Biochemist: The target is a DUF5318 domain-containing protein from Actinomycetes: MQLQRQVVDYALRRRSLLAEVYSGRTGVSEVCDANPYLLRAAKFHGKPSRVVCPICRKEQLTIVSWVFGEHLGAISGSARTAEELVMLATRFTEFAVHVVEVCRTCSWNHLVKSYVLGAARPARPARPPRAPRGAGRTRTARDGARTASE

The starting design is an 84-residue minibinder: SAYEAAVIAVSFLKKVLGRDRFREFLRRVRGLRPGDPGDEERLRRILRAFTDPAPGRIAHSFANSPDPEARAAFLEVLLEAAAQ

The predicted pose of the binder on its target:
């Protein structure tokens, strides 16, 4: 399985938001605002977790993973299973994964983490600013302009 | 669809910014016209001022999408959120 890169962890934001809800500074309706598309994804593509909903406490949260990437084409903006993420990571250059927890009972939802998957096959070299080589040099098959996924 | 994906993207942007910054962001984008290249460029500038590329990656992806339908849908959903 490919390593997760550029990980963003939302646990501190989640804790802070829950403190605001529990103190009454933030209303439940403001945080239990999962949209119909997220709820549908949770129902049909969600993965169960062992974390109890922090608001209603009536069910364990459902995990949904969303993929987004400029090179994913029609796949971008869709919910994917762990197995599909593994497969996508071998086929595509960098794309983002956003992991969301959802309560199907009360509509609590929050980001869990975000990270990058996919082959690091740059369209152009990620080296220091390199001048194109000067006049008189023929380009060879080695110089930076070719980098299909391999 | 482009609209459904935009709804998800805007929902995640709200979680990234938090309520107060999201409301401020919406005030800044109010009045921009979906499909207008100048206003879509202004949206990209405002978005860069409000969130870094990593935590806001999905929103930046939509604002910079090569698909004009995706760009317009993203701003359209933002305007809907601004109107309540």
């Amino acid at each position: 399985m490919q390593l997760q890169r550029q990980v963003v962890d939302y646990a501190l934001r989640r804790r802070s938001l829950l403190a605001e809800v529990y103190s009454g500074r933030t209303g439940v309706s403001e945080v239990c605002d999962a949209n119909p598309y997220l709820l549908r994804a949770a129902k049909f593509h969600g993965k169960p977790s062992r974390v109890v909903c922090p608001i209603c406490r009536k069910e364990q949260l459902t995990i949904v993973s969303w993929v987004f990437g400029e090179h994913l084409g029609a796949i971008s903006g869709s919910a994917r299973t762990a197995e599909e993420l593994v497969m996508l990571a071998t086929r595509f250059t960098e794309f983002a994964v956003h992991v969301v927890e959802v309560c199907r009972t009360c509509s609590w939802n929050h980001l869990v983490k975000s990270y990058v998957l996919g082959a690091a096959r740059p369209a152009r070299p990620a080296r220091p600013p390199r001048a194109p080589r000067g006049a008189g040099r023929t380009r060879t098959a080695r110089d930076g302009a070719r980098t299909a996924s391999e | 669809s482009a609209y459904e994906a935009a709804v998800i993207a805007v929902s995640f942007l709200k979680k990234v910014l938090g309520r107060d910054r999201f409301r401020e962001f919406l005030r800044r984008v109010r009045g921009l016209r979906p499909g207008d290249p100048g206003d879509e460029e202004r949206l990209r500038r405002i978005l860069r001022a409000f969130t870094d590329p990593a935590p806001g990656r999905i929103a930046h992806s939509f604002a910079n999408s090569p698909d004009p339908e995706a760009r317009a849908a993203f701003l359209e959903v933002l305007l809907e959120a601004a109107a309540q």

Where does it sit?

Structural biologist: Its first and fourth helices cover the target's strand residues Trp66, Phe68, His98 and Leu111, near helical Tyr37 and Leu38 and acidic Glu30 and Asp33. All structures and binding effects here are computed, not measured.

Biochemist: What do the binder substitutions Ile8Leu, Phe12Asp and Arg19Glu do?

Structural biologist: The modelled interaction gets far weaker, with no reliable placement of the binder. In helix 1, Phe12 lies against target Trp66, His98, Val100 and Leu111, where aspartate would probably be costly to bury. Glu19 could also repel target Glu30, though the effects cannot be separated.

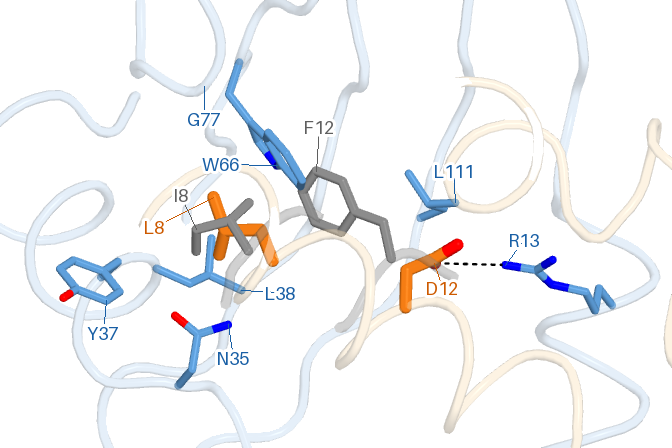
Ile8Leu and Phe12Asp, with old side chains gray, new ones orange, and target residues including Trp66 and Leu111 blue. Throughout, dashed lines are the polar contacts of just the one model drawn; a bond that most other predictions lack is treated as absent in the text.

Biochemist: And Ile8Met alone?

Structural biologist: Predicted binding is about the same. Methionine keeps target Leu38 and Trp66 but loses Tyr37, suggesting some latitude in hydrophobic shape. The start remains the running best.

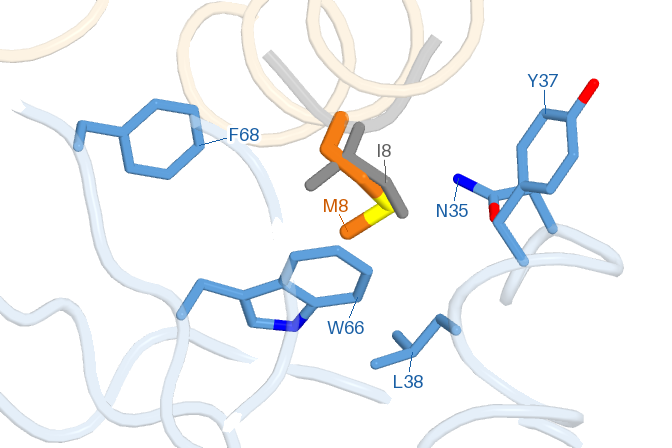
Ile8Met beside target Tyr37, Leu38 and Trp66.

Biochemist: What about Arg19Tyr, in helix 2?

Structural biologist: The modelled interaction gets stronger, making this the running best. Tyrosine still rests against target Glu30 but gives up arginine's salt bridge, so the contacts don't explain the gain.

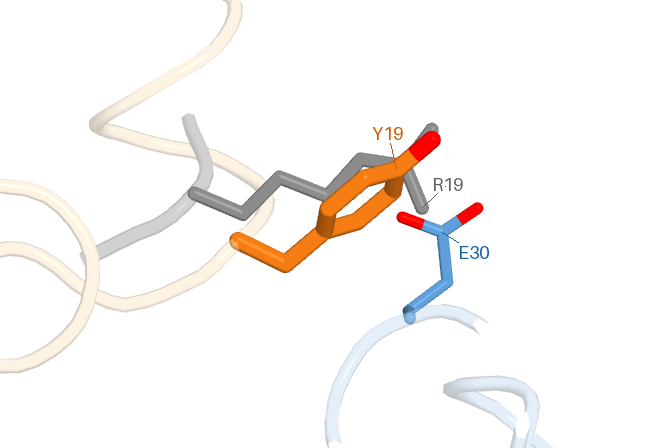
Arg19Tyr beside target Glu30.

Biochemist: Next, Glu4Arg, Ile8Val and Ser11Glu?

Structural biologist: They weaken the modelled interaction. Position 4 still meets target Tyr37, but the shorter Val8 loses target Leu38, and Glu11 brings negative charge near target Asp33. Poorer packing and repulsion may both contribute.

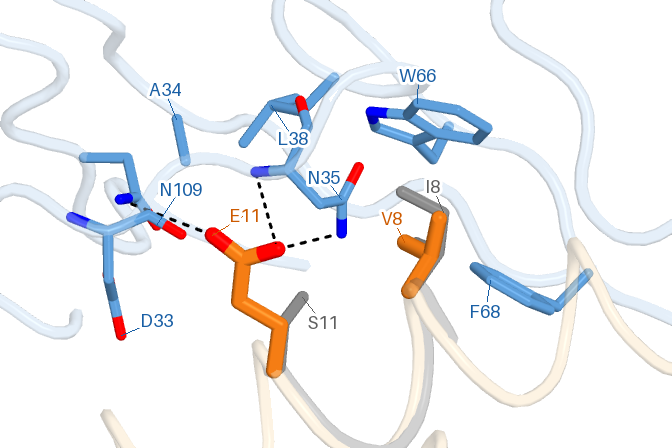
Ile8Val and Ser11Glu near target Asp33, Leu38 and Trp66.

Biochemist: How do Ser11Lys, Val16Glu and Pro55Ser fare?

Structural biologist: Predicted binding is much weaker. Lys11 and Glu16 form salt bridges with target Asp33 and Arg13, respectively, but positions 16 and 55 both lose target Tyr10, and binder Lys14 loses its own bridge to Asp33. New charge pairs apparently need not repay what they displace.

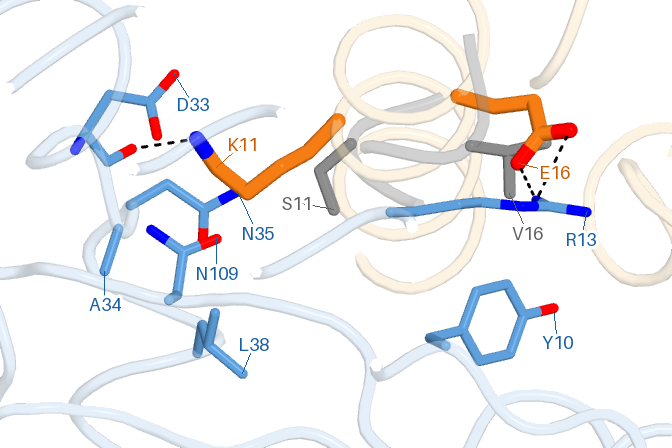
Val16Glu and Ser11Lys near target Tyr10, Arg13 and Asp33.

Biochemist: And the round with Glu4Gln, Lys14Arg and Ala54Ile?

Structural biologist: The modelled interaction weakens, and the binder shifts. Lys14 bonds to target Asp33 and the Glu30 backbone, whereas arginine only grazes Asp33 despite its matching charge. Gln4 keeps target Tyr37, and loop residue Ile54 makes little contact. No single cause is isolated.

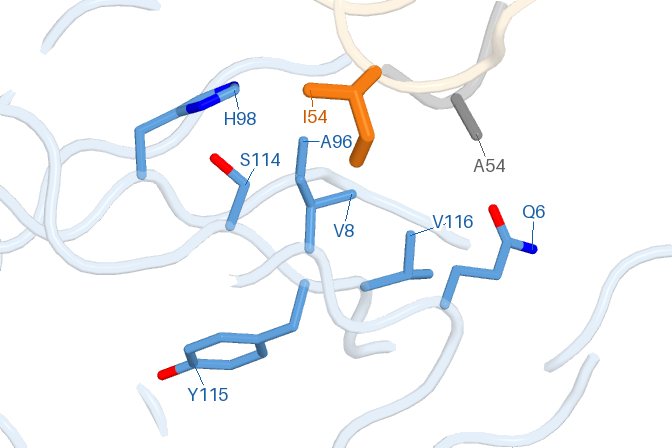
Ala54Ile near target Gln6 and Val8, with the old binder laid onto the new pose.

Biochemist: What does Arg57Trp do in helix 4?

Structural biologist: It makes the modelled interaction weaker. Tryptophan lies against target Phe95 and Ala96 in a shifted pose, but arginine's hydrogen bonds to target Ser114 and the Gln6 backbone disappear. The added packing seemingly fails to compensate.

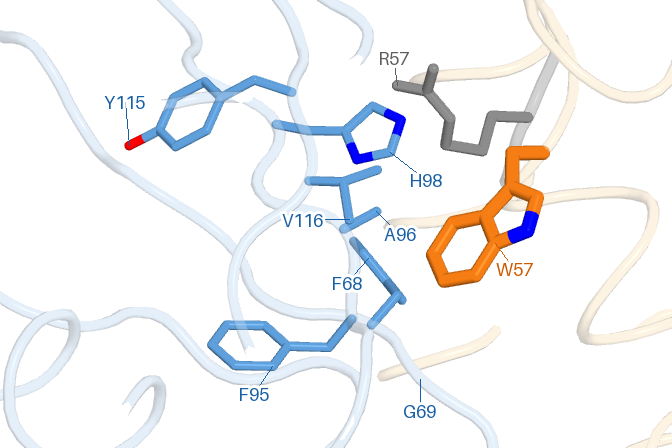
Arg57Trp beside target Phe95 and Ala96.

Biochemist: And Pro66Lys, in a loop?

Structural biologist: Predicted binding hardly changes. Either residue only brushes target Glu70, so the added charge finds no salt bridge. Proline stays.

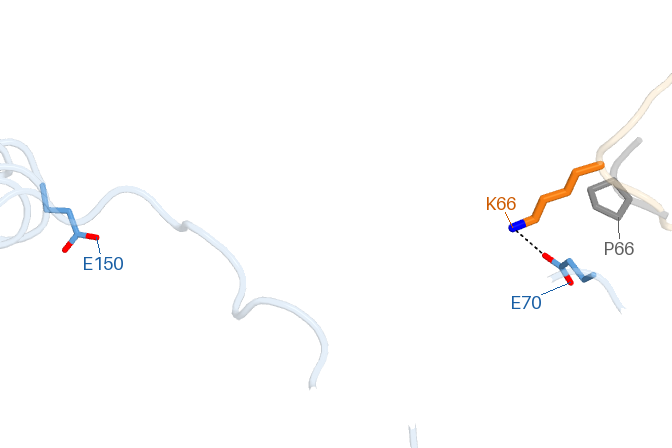
Pro66Lys near target Glu70.

Biochemist: What about Lys14Glu?

Structural biologist: The modelled interaction becomes far weaker. Lysine's bonds to target Asp33 and the Glu30 backbone vanish, and glutamate finds no steady partner. This acidic patch probably repels it.

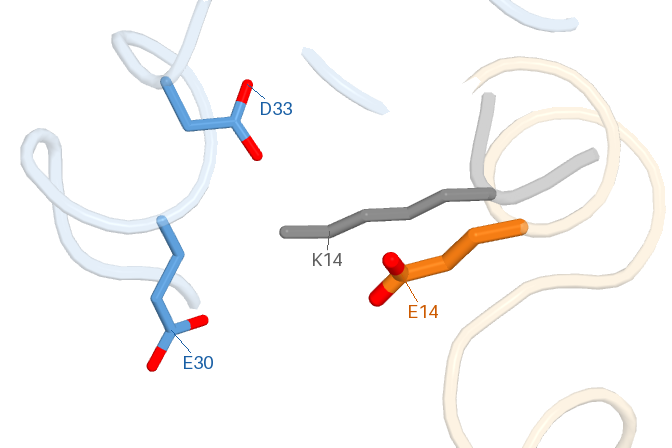
Lys14Glu near target Glu30 and Asp33.

Biochemist: Then Ile8Ser, Val16Asp and Arg57Glu?

Structural biologist: Predicted binding weakens sharply, and the pose moves. Ser8 trades packing against target Leu38 and Trp66 for a hydrogen bond to Asn35. Asp16 loses target Tyr10, and Glu57 loses arginine's hydrogen bonds. Stripping away hydrophobic surface is plausibly part of the cost.

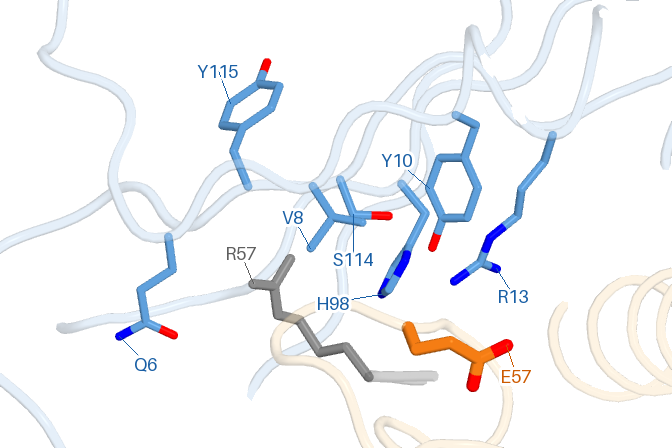
Arg57Glu near target Gln6, Tyr10 and Arg13.

Biochemist: How about Glu4Val, Phe12Leu and Arg57Tyr?

Structural biologist: The modelled interaction holds about level, so none is kept. In a shifted pose, Val4 retains target Tyr37, and Leu12 meets target Trp66, Phe68 and Val100. Tyr57 hydrogen-bonds to target Glu94 and lies along Phe95, Ala96 and Val116, perhaps offsetting arginine's lost bonds.

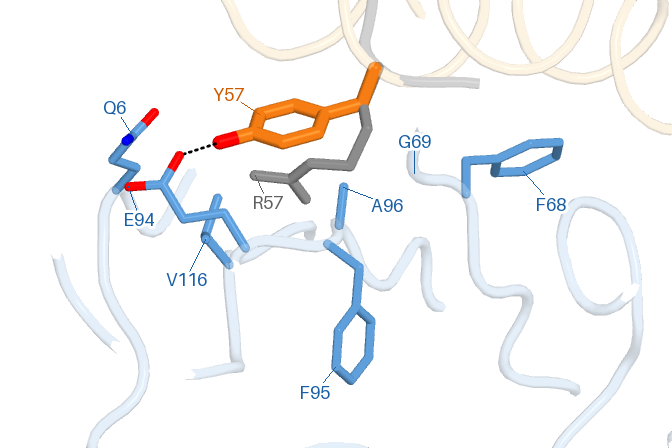
Arg57Tyr near target Glu94, Phe95 and Ala96, with the old binder laid onto the new pose.

Biochemist: And Phe12Leu with Tyr19Arg and Ile58Ala?

Structural biologist: Together they strengthen the modelled interaction and become the running best. Leu12 exchanges target Trp66 and Val100 for Phe68, keeping His98 and Leu111. Arg19 restores the salt bridge to target Glu30. Ala58 retains target Phe68 and His98 while its backbone gains a hydrogen bond to His98. The credit belongs to the combination.

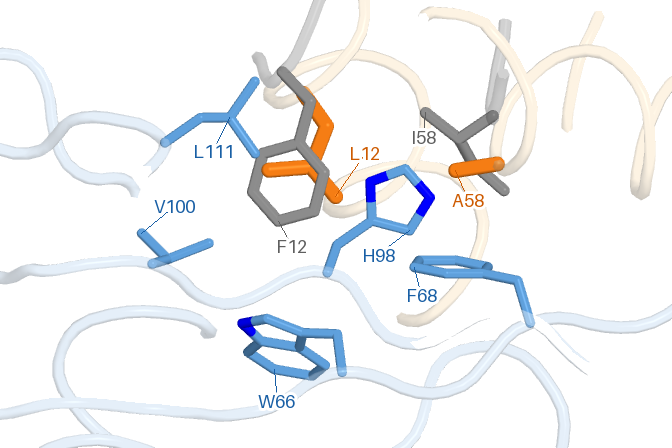
Phe12Leu and Ile58Ala among target Phe68, His98 and Leu111.

Biochemist: What follows from Ala5Asn, Val16Gln and Arg57Leu?

Structural biologist: A weaker modelled interaction. Asn5 bonds to the target's Ser76 backbone and Gln16 reaches target Leu111, but Leu57 loses target Gln6 and Val116. Binder Ala58 also loses its backbone bond, and these losses may outweigh the gains.

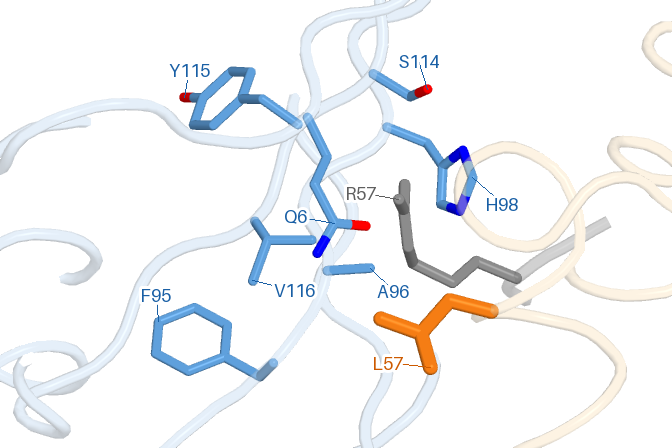
Arg57Leu near target Gln6, Ala96 and Val116.

Biochemist: And Ala58Met?

Structural biologist: Predicted binding is essentially unchanged, so alanine stays. Methionine preserves the packing against target Phe68 and His98 and the backbone bond, suggesting that smallness is not essential here.

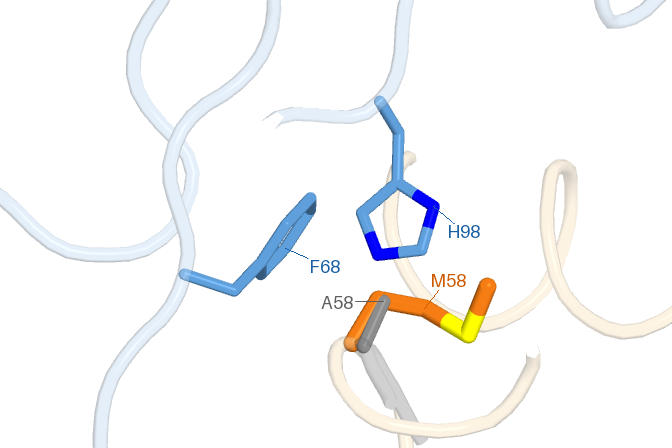
Ala58Met beside target Phe68 and His98.

Biochemist: What of Gly38Glu, Ser61Ala and Phe62Met?

Structural biologist: They leave the modelled interaction similar and are not carried forward. Position 38, in helix 3, has no steady target partner. Ala61 touches target Phe68 and Gly69, while Met62 maintains contact with Phe68, so an aromatic ring seems dispensable there.

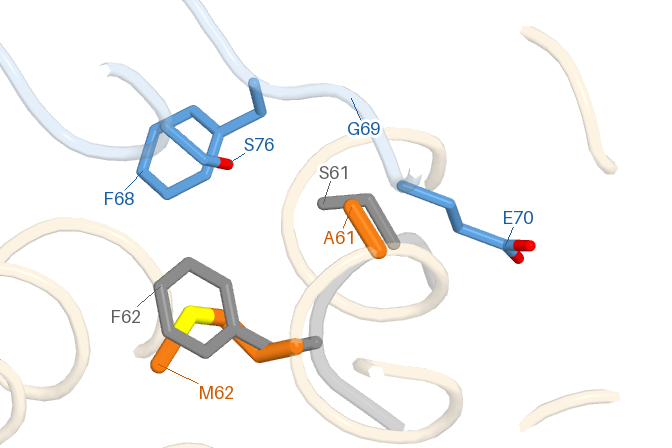
Ser61Ala and Phe62Met beside target Phe68 and Gly69.

Biochemist: How does Lys15Thr fare?

Structural biologist: The modelled interaction gets weaker. Threonine contacts target His110 and Leu111, but forfeits the salt bridge to Asp33 and hydrogen bonds to Arg13 and Asn109. Lysine's reach and charge probably both matter.

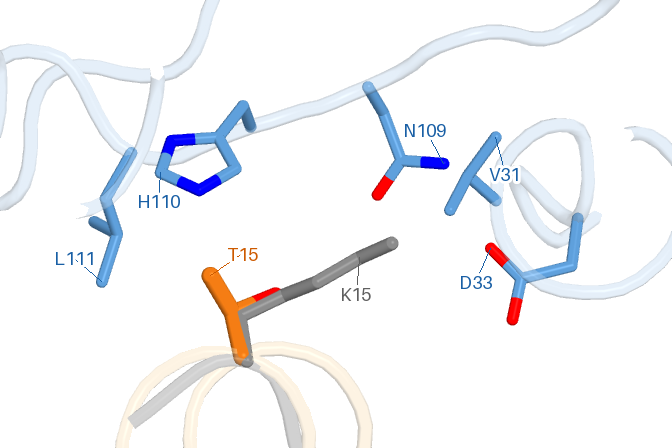
Lys15Thr near target Asp33, Asn109 and Leu111.

Biochemist: And Tyr3Leu, Val16Gln and Gly18Tyr?

Structural biologist: Predicted binding weakens. Position 3 remains peripheral, Gln16 adds target Leu111, and loop residue Tyr18 reaches target Leu17 and Glu20. However, binder Lys15 loses target Arg13, and binder Arg57 loses target Gln6 and Val116, so the cost may arise indirectly.

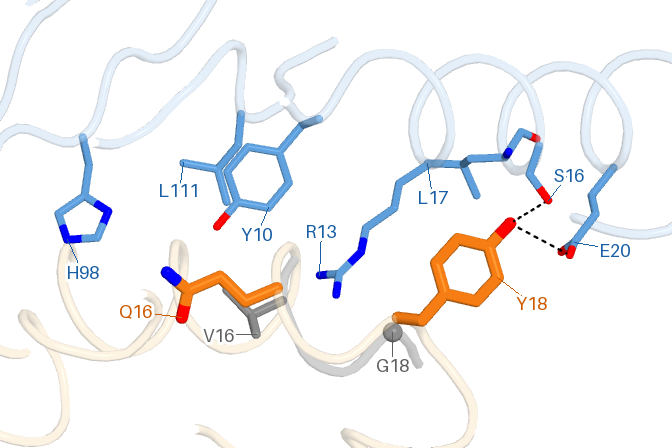
Val16Gln and Gly18Tyr near target Leu17, Glu20 and Leu111.

Biochemist: What about Ile8Gln, Asn64Lys and Ser65His?

Structural biologist: The modelled interaction comes out weaker. Lys64 gains a salt bridge to target Glu70, and His65 skims target Gly73. Gln8 bonds to target Asn35 but loses Tyr37 and Leu38, consistent with that patch preferring a hydrophobic partner.

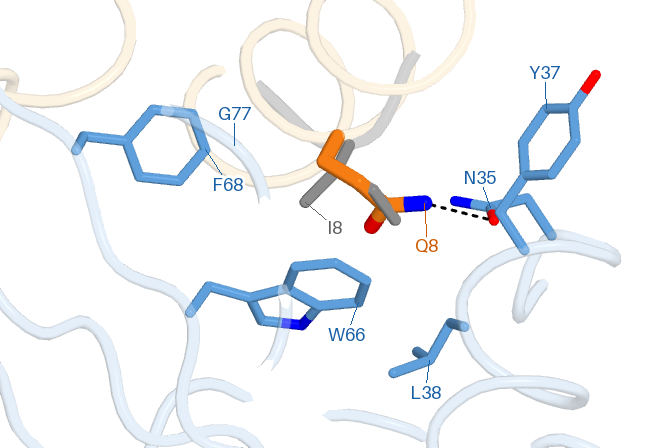
Ile8Gln among target Asn35, Tyr37, Leu38 and Trp66.

Biochemist: Which design is best overall?

Structural biologist: The one differing from the start by Phe12Leu and Ile58Ala, with a far stronger modelled interaction than the starting design: SAYEAAVIAVSLLKKVLGRDRFREFLRRVRGLRPGDPGDEERLRRILRAFTDPAPGRAAHSFANSPDPEARAAFLEVLLEAAAQ

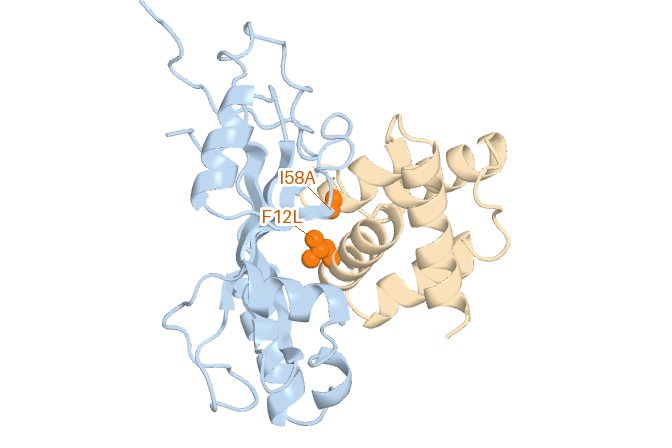
The final complex, with the target pale blue, the binder pale orange and side chains differing from the start as orange spheres.

Biochemist: So what does this target want from a binder?

Structural biologist: The predictions favor a hydrophobic center with positive charges around it. Binder position 8 suits isoleucine or methionine against target Leu38 and Trp66. Leucine at 12, with alanine or methionine at 58, covers target Phe68 and His98. Lysines at 14 and 15 pair with target Asp33, and Arg57 reaches target Gln6, although tyrosine there is tolerated in one combination. Position 19 accepts arginine or tyrosine, with tyrosine ahead when compared alone.

The predictions disfavor glutamate at 14, threonine at 15 and tryptophan at 57. Less certainly, because those substitutions come in groups, they also disfavor charge at 11 or 12 and polar side chains at 8 or 16.